Student: The target is the putative C-type lectin protein FPV003/FPV258 from Avipoxvirus: MKSLILIAMLLMLDCANSLNCRGPYTSYNNKCIWVNRLDKMHHKKTYSEASTTCLITFPMGTLARRSLIDNEKDMKFISKFGMGQSLWIRDDKKPEVGKCAYTDGKTFGFSPCNATYGFVCID

The starting binder is a nanobody: EVQLVESGGGLVQPGGSLRLSCAASGFTFDKHPMSWVRQAPGKGLEWVATISHDSKYIDYVDSVKGRFTISRDNAKKSLYLQMNSLRAEDTAVYYCAKIDEDDPDRFYRGQGTLVTVSS

Co-folded model of the target and the binder:
């Protein structure tokens, strides 16, 4: 009983940290990550729409930067929950005009920004 | 059934001010966070600001902090953006936005209101 009050206070402190994830975000590998839920067959988005969705979902995040997720643990997580489909991300390198970065959880690539994909947000 | 109607845009000189309004209907406005987003000509959408349902949490993109103020009136089902010290780079179509509760991968927006900052 008294421990629940302390736990609730600790959770309030953790809500100020990125590790206590809110909204659609899941805590994984020391970050709050949201992979578009493809098993629900929600609307796929252009790059601009996906980027905006990350930014306006409360709490706010951004499309995942390649350098942050380019490791074995994160790529396996992304591949599993993205079901191998193409997902918008941000790249550290500027692609050609009109091209945007994506991953399928195994590789990285670039596609026309008006293509419609799922996406990965990081908070 | 969700409807969002933006208004208040126009042509202003740099350093000027505008107040944008968004009339909301078709959902329980006082239970949802709301956002402003904008799209400059030939560019993608950019998030501007978000306000929680009770106005206790507010945040802005860095480029507008100190110049823009988001607010809401739950009784009137209205969202506002006070824009001061406007710059040429603030030129965009401004939209108010709501997250779809049943599909968090989607959001609703209106037709937008054009803000042009030009001397």
């Amino acid at each position: 009983m008294k421990s629940l009050i302390l736990i609730a206070m600790l959770l309030m402190l953790d809500c100020a940290n990125s590790l206590n994830c809110r909204g659609p975000y899941t805590s994984y590998n020391n970050k709050c990550i949201w992979v578009n839920r493809l098993d629900k067959m929600h609307h796929k988005k252009t790059y601009s729409e996906a980027s905006t969705t990350c930014l306006i979902t409360f709490p706010m995040g951004t499309l995942a930067r390649r350098s942050l997720i380019d490791n074995e643990k994160d790529m396996k997580f992304i591949s599993k929950f993205g079901m191998g489909q193409s997902l918008w991300i941000r790249d550290d390198k500027k692609p050609e005009v009109g091209k945007c970065a994506y991953t399928d959880g195994k590789t990285f690539g670039f596609s026309p920004c008006n293509a419609t994909y799922g996406f990965v947000c990081i908070d | 059934e969700v409807q969002l109607v933006e208004s208040g845009g126009g042509l202003v000189q740099p350093g000027g001010s505008l107040r944008l309004s968004c009339a909301a209907s078709g959902f329980t406005f006082d239970k949802h966070p709301m956002s402003w987003v904008r799209q400059a000509p030939g560019k993608g959408l950019e998030w501007v600001a978000t306000i929680s349902h009770d106005s206790k949490y507010i945040d802005y993109v860095d480029s507008v902090k100190g110049r823009f103020t988001i607010s809401r009136d739950n009784a009137k089902k209205s969202l506002y953006l006070q824009m001061n010290s406007l710059r040429a780079e603030d030129t965009a179509v401004y939209y108010c936005a709501k997250i779809d509760e049943d599909d968090p991968d989607r959001f609703y927006r209106g037709q937008g209101t054009l803000v042009t900052v030009s001397s």

Where do they meet?

Tutor: On a largely helical site. Target Thr52, Leu55, Ile56, Phe58 and Met60 form a mostly nonpolar patch, while the binder's CDR3 loop also reaches target Trp34, Lys45 and Phe119. Numbering is sequential along each chain, without an antibody scheme. Every structure, gain, loss and tie here is computed rather than measured.

Student: Each step edits the parent sequence, the best design so far. What does D103N/F107R do?

Tutor: Binder Asp103 has no consistent partner, while Phe107 rests against target Thr52 and Ile56. The predicted effect is negative, and no reliable binding arrangement emerges. Putting a charge on that patch may be costly, but the edits aren't separated.

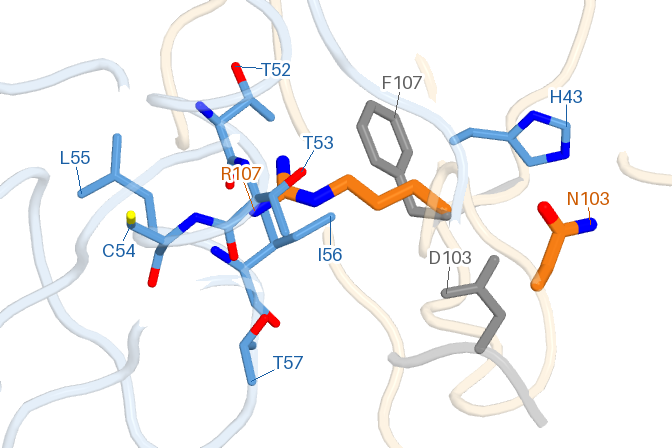
D103N/F107R overlaid on the parent's pose near target His43, Thr52 and Ile56, with old side chains gray, new ones orange and target residues blue. Dashes in these pictures mark polar contacts in a single prediction; only those that persist from model to model count as bonds in the text.

Student: And Y57P, in CDR2?

Tutor: The tyrosine touches target Phe58 and Met60. Here the predicted effect is positive, so Y57P enters the parent sequence. Proline makes no lasting contact, so contacts don't explain the gain; perhaps it stiffens the loop usefully.

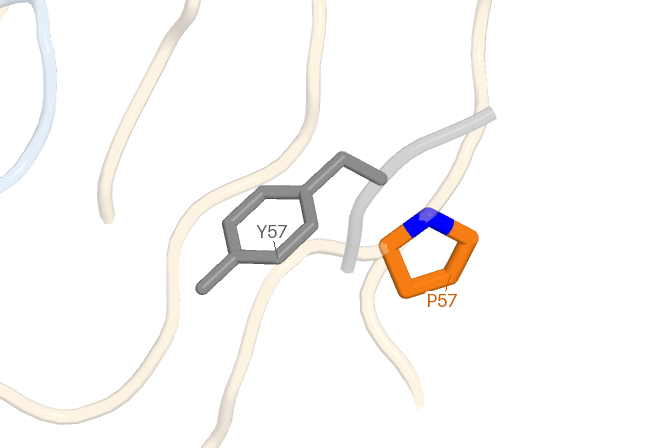
Y57P, with the old binder overlaid on the new pose and no target residue near enough to draw.

Student: What about P104L, in CDR3?

Tutor: The proline lies against target Pro24. The predicted effect is neutral, and the parent sequence stays. Leucine reaches target Gly23 as well, apparently to little benefit.

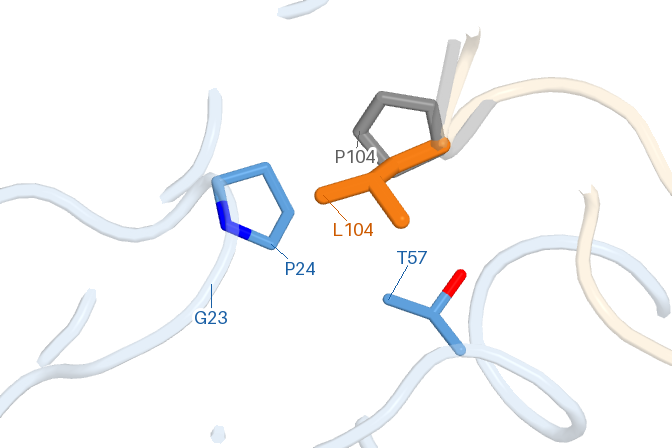
P104L beside target Gly23, Pro24 and Thr57.

Student: How does S35Y/I99M fare?

Tutor: Binder Ser35, in CDR1, touches target Ile56; Ile99, in CDR3, touches target Ile56 and Thr57. The predicted effect is strongly negative. The binder can't be placed with confidence. Tyrosine may crowd the site, though methionine could share the blame.

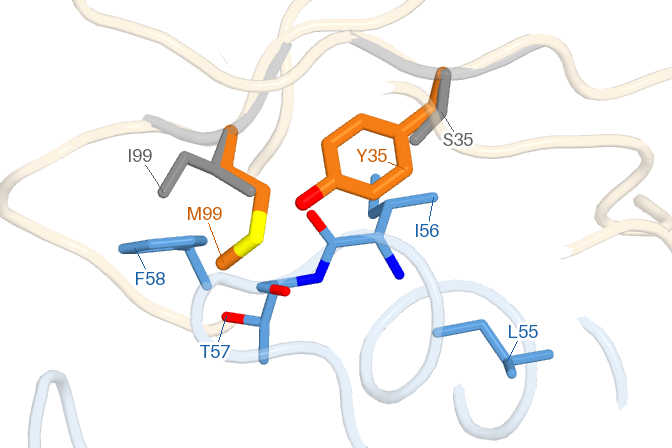
S35Y/I99M overlaid on the parent's pose near target Ile56, Thr57 and Phe58.

Student: And M34R/I99D?

Tutor: Binder Met34, in CDR1, has no regular contact, and Ile99 meets target Ile56 and Thr57. This comes out neutral in the prediction, so neither edit is kept. Arginine finds no partner, while aspartate keeps target Thr57, loses Ile56 and hydrogen-bonds to the Phe58 backbone, possibly an even trade.

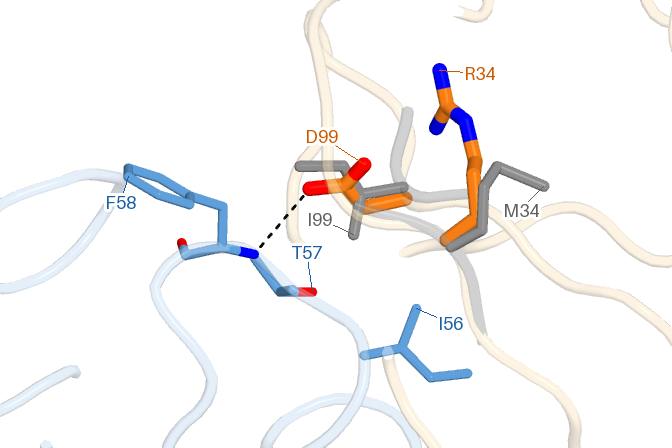
M34R/I99D with target Ile56, Thr57 and Phe58.

Student: What happens with D105S, in CDR3?

Tutor: The aspartate lies against target Trp34 and His43, hydrogen-bonds to Asn36 and His43, and bonds through its backbone to Lys45. The predicted effect is positive, and D105S is carried forward. Serine gives up target Asn36 but keeps the Trp34 contact and the His43 and Lys45 bonds. A small, uncharged side chain may be easier to bury here.

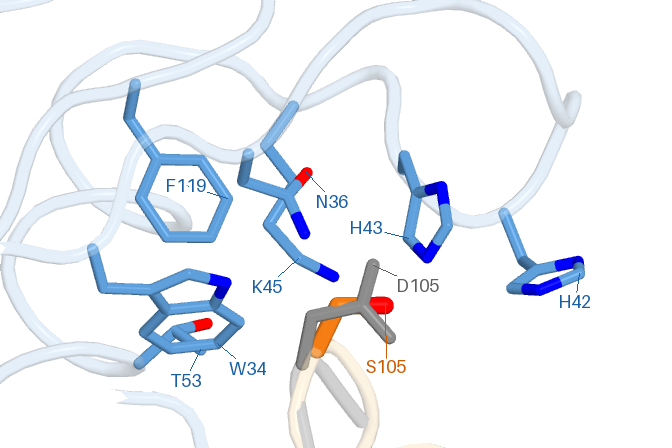
D105S among target Trp34, Asn36, His43 and Lys45.

Student: What about I99L/P104K?

Tutor: Binder Ile99 touches target Ile56 and Thr57, and Pro104 now meets target Pro24 and Trp34. The pair has a negative predicted effect. Leucine keeps the same partners, lysine loses target Trp34, and binder Ile58 gains target Phe58. Losing proline's fit against tryptophan is one possible cause.

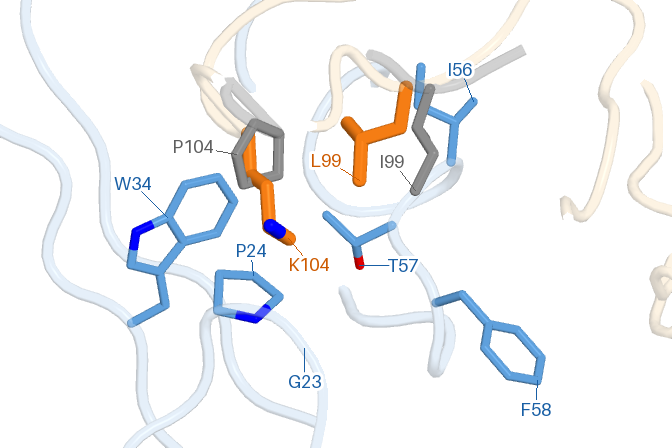
I99L/P104K near target Pro24, Trp34, Ile56 and Thr57.

Student: And I99M/P104I?

Tutor: From those same contacts, the predicted effect is strongly negative. Methionine shifts to target Thr57 and Phe58, while isoleucine retains target Pro24 and Trp34. The contacts hardly explain so large a drop; either edit might distort CDR3.

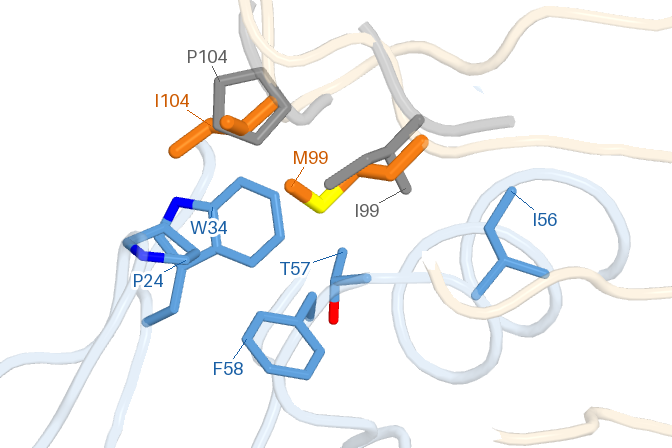
I99M/P104I near target Pro24, Trp34, Thr57 and Phe58.

Student: What does S105H do?

Tutor: The serine touches target Trp34 and bonds to His43 and Lys45. The prediction is strongly negative, with no dependable placement of the binder. A ring probably needs more room than this spot offers.

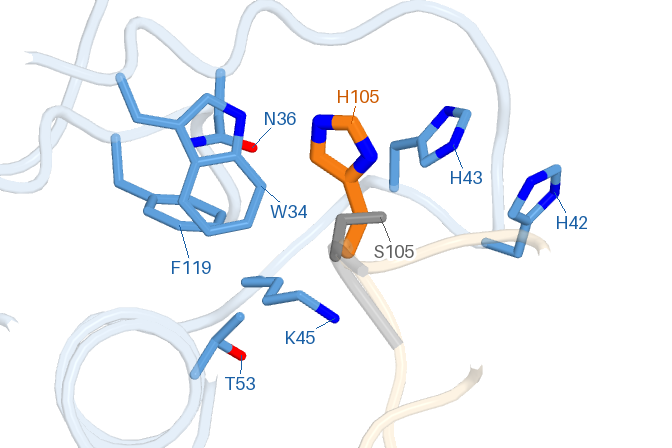
S105H among target Trp34, His43, Lys45 and Phe119.

Student: And S35Y/S105I?

Tutor: Binder Ser35 meets target Ile56, and Ser105 meets target Trp34, His43 and Lys45. Replacing both has a strongly negative predicted effect and leaves the complex uncertain. Added bulk at either position could be responsible.

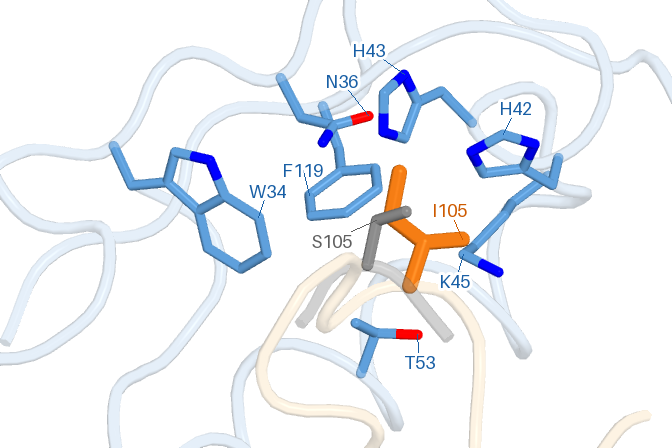
S105I overlaid on the parent's pose near target Trp34, His43 and Lys45.

Student: How about D59R, in CDR2?

Tutor: The aspartate sits against target Met60. The predicted effect is negative. Arginine still touches target Met60, but binder Ile58 no longer does, suggesting that the longer, oppositely charged side chain disturbs local packing.

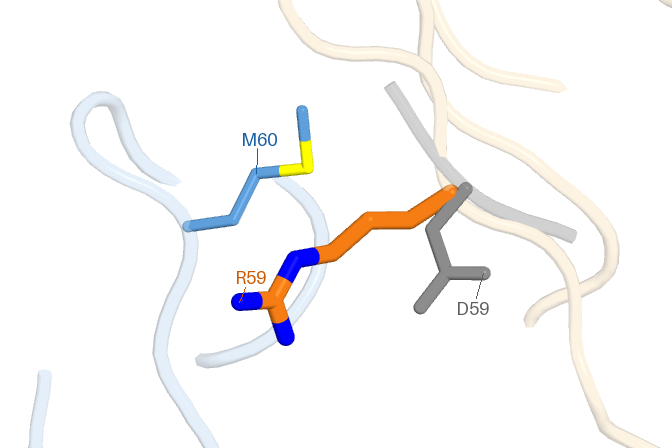
D59R beside target Met60.

Student: What of D103L, in CDR3?

Tutor: In this parent sequence, the aspartate hydrogen-bonds to target His42 and His43. A strongly negative effect is predicted. Leucine merely touches target His42, and binder Arg106 loses its contact with that residue. The histidines seem to favor a polar partner here.

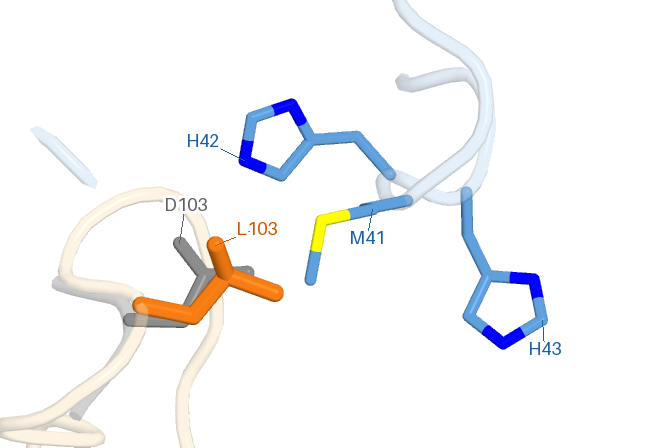
D103L beside target Met41, His42 and His43.

Student: And S105R?

Tutor: The serine contacts target Trp34, His43 and Lys45. The predicted effect is strongly negative. No trustworthy arrangement results, plausibly because arginine is too long and brings positive charge near target Lys45.

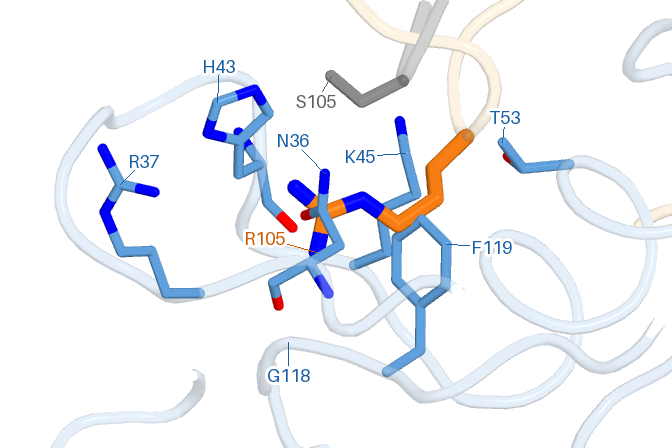
S105R overlaid on the parent's pose near target Asn36, His43 and Lys45.

Student: What about S105K?

Tutor: It replaces the same serine, with the same partners, and the prediction is again strongly negative. The binder's placement is unresolved, consistent with limited room there.

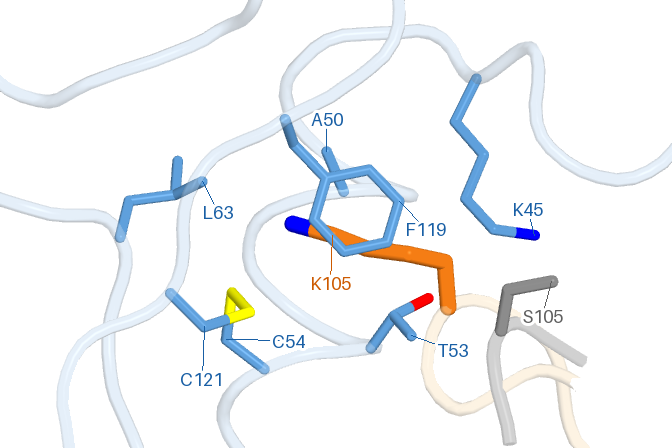
S105K overlaid on the parent's pose near target Lys45, Thr53 and Phe119.

Student: How does I99A/R106Y fare?

Tutor: Within the binder's CDR3, Ile99 touches target Ile56 and Thr57, and Arg106 touches target His42. The predicted effect is positive, so both edits join the parent sequence. Alanine only grazes its partners, tyrosine lies against target His42, and binder Pro104 gains a backbone hydrogen bond to target Thr57. Alanine may let the loop settle, and an aromatic ring may suit histidine, but neither alone can be credited.

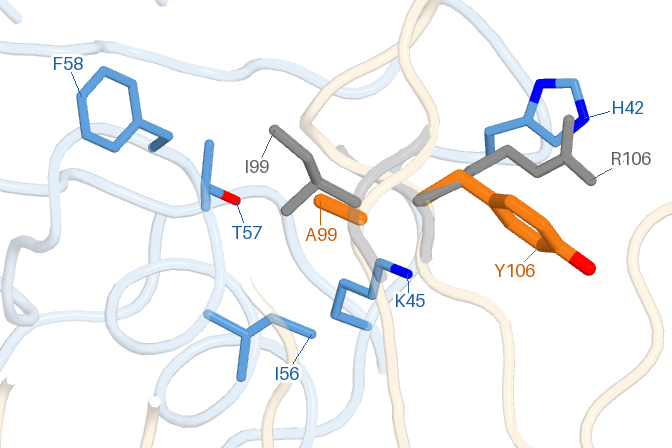
I99A/R106Y near target His42, Ile56 and Thr57.

Student: And S105D/Y106K?

Tutor: Binder Ser105 touches target Trp34 and His43 and bonds to His43 and Lys45; binder Tyr106 meets target His42. Together the edits have a strongly negative predicted effect. Aspartate adds contact with target Phe119 and a bond to Asn36, while lysine loses target His42, which may be part of the cost.

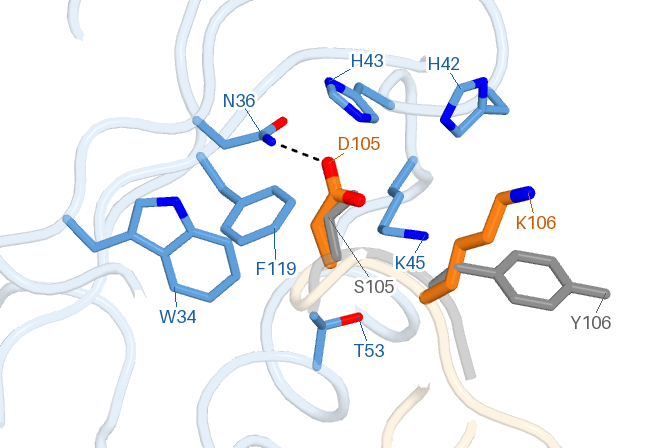
S105D/Y106K among target Trp34, Asn36, His42 and Phe119.

Student: What does S105D do alone?

Tutor: Starting from those same serine contacts, the predicted effect is negative. Aspartate adds contact with target His42 and a bond to Asn36; binder Ala99 gains target Ile56, while binder Thr50 loses target Met60. The extra contacts may not repay burying a charge. This drop is smaller than the pair's, suggesting Y106K does harm of its own.

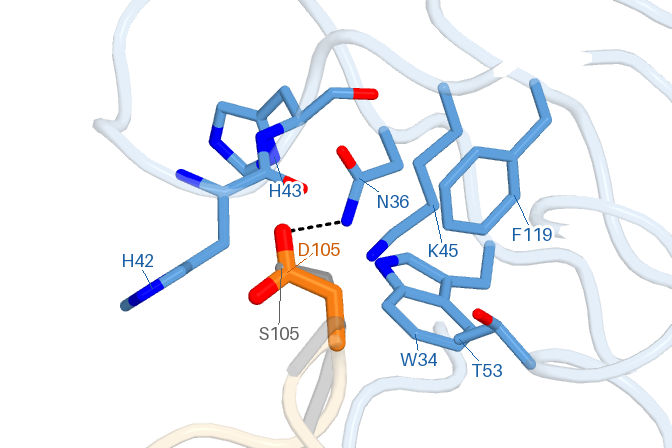
S105D among target Trp34, Asn36, His42 and His43.

Student: Which design is best overall?

Tutor: The one carrying Y57P/I99A/D105S/R106Y. Against the start, its predicted effect is strongly positive, and its modelled interface is moderately confident. Its sequence is: EVQLVESGGGLVQPGGSLRLSCAASGFTFDKHPMSWVRQAPGKGLEWVATISHDSKPIDYVDSVKGRFTISRDNAKKSLYLQMNSLRAEDTAVYYCAKADEDDPSYFYRGQGTLVTVSS

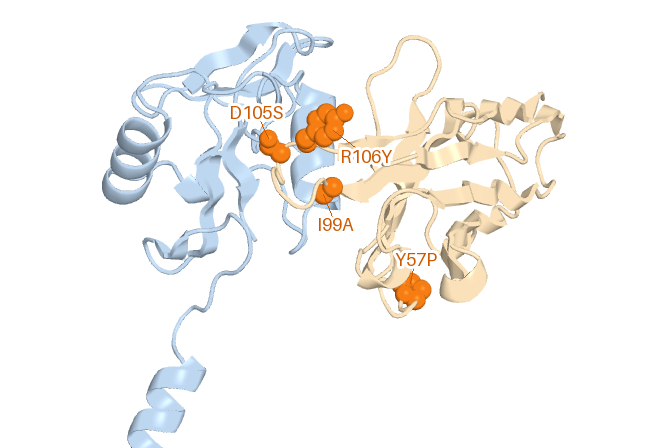
The whole final complex, with the target pale blue, the binder pale orange and side chains differing from the start as orange spheres.

Student: So what does this target want from a binder?

Tutor: The predictions favor covering the nonpolar patch: binder Phe107 on target Thr52 and Ile56, binder Ser35 on Ile56, binder Pro33 on Phe58, and binder Trp47, Thr50, Ile58 and Asp59 around Met60. Near target Trp34, His42 and His43, they favor a CDR3 with hydrogen-bonding Asp103 and small, neutral Ser105. Binder Pro57 is favored too, as is small Ala99 paired with aromatic Tyr106, while Pro104 is matched by leucine but not bettered.

They disfavor bulk or charge at binder position 105, leucine at 103, arginine at 59 and probably lysine at 106. Binder Tyr35, Met99 and Arg107 look risky, though each appears only alongside another edit.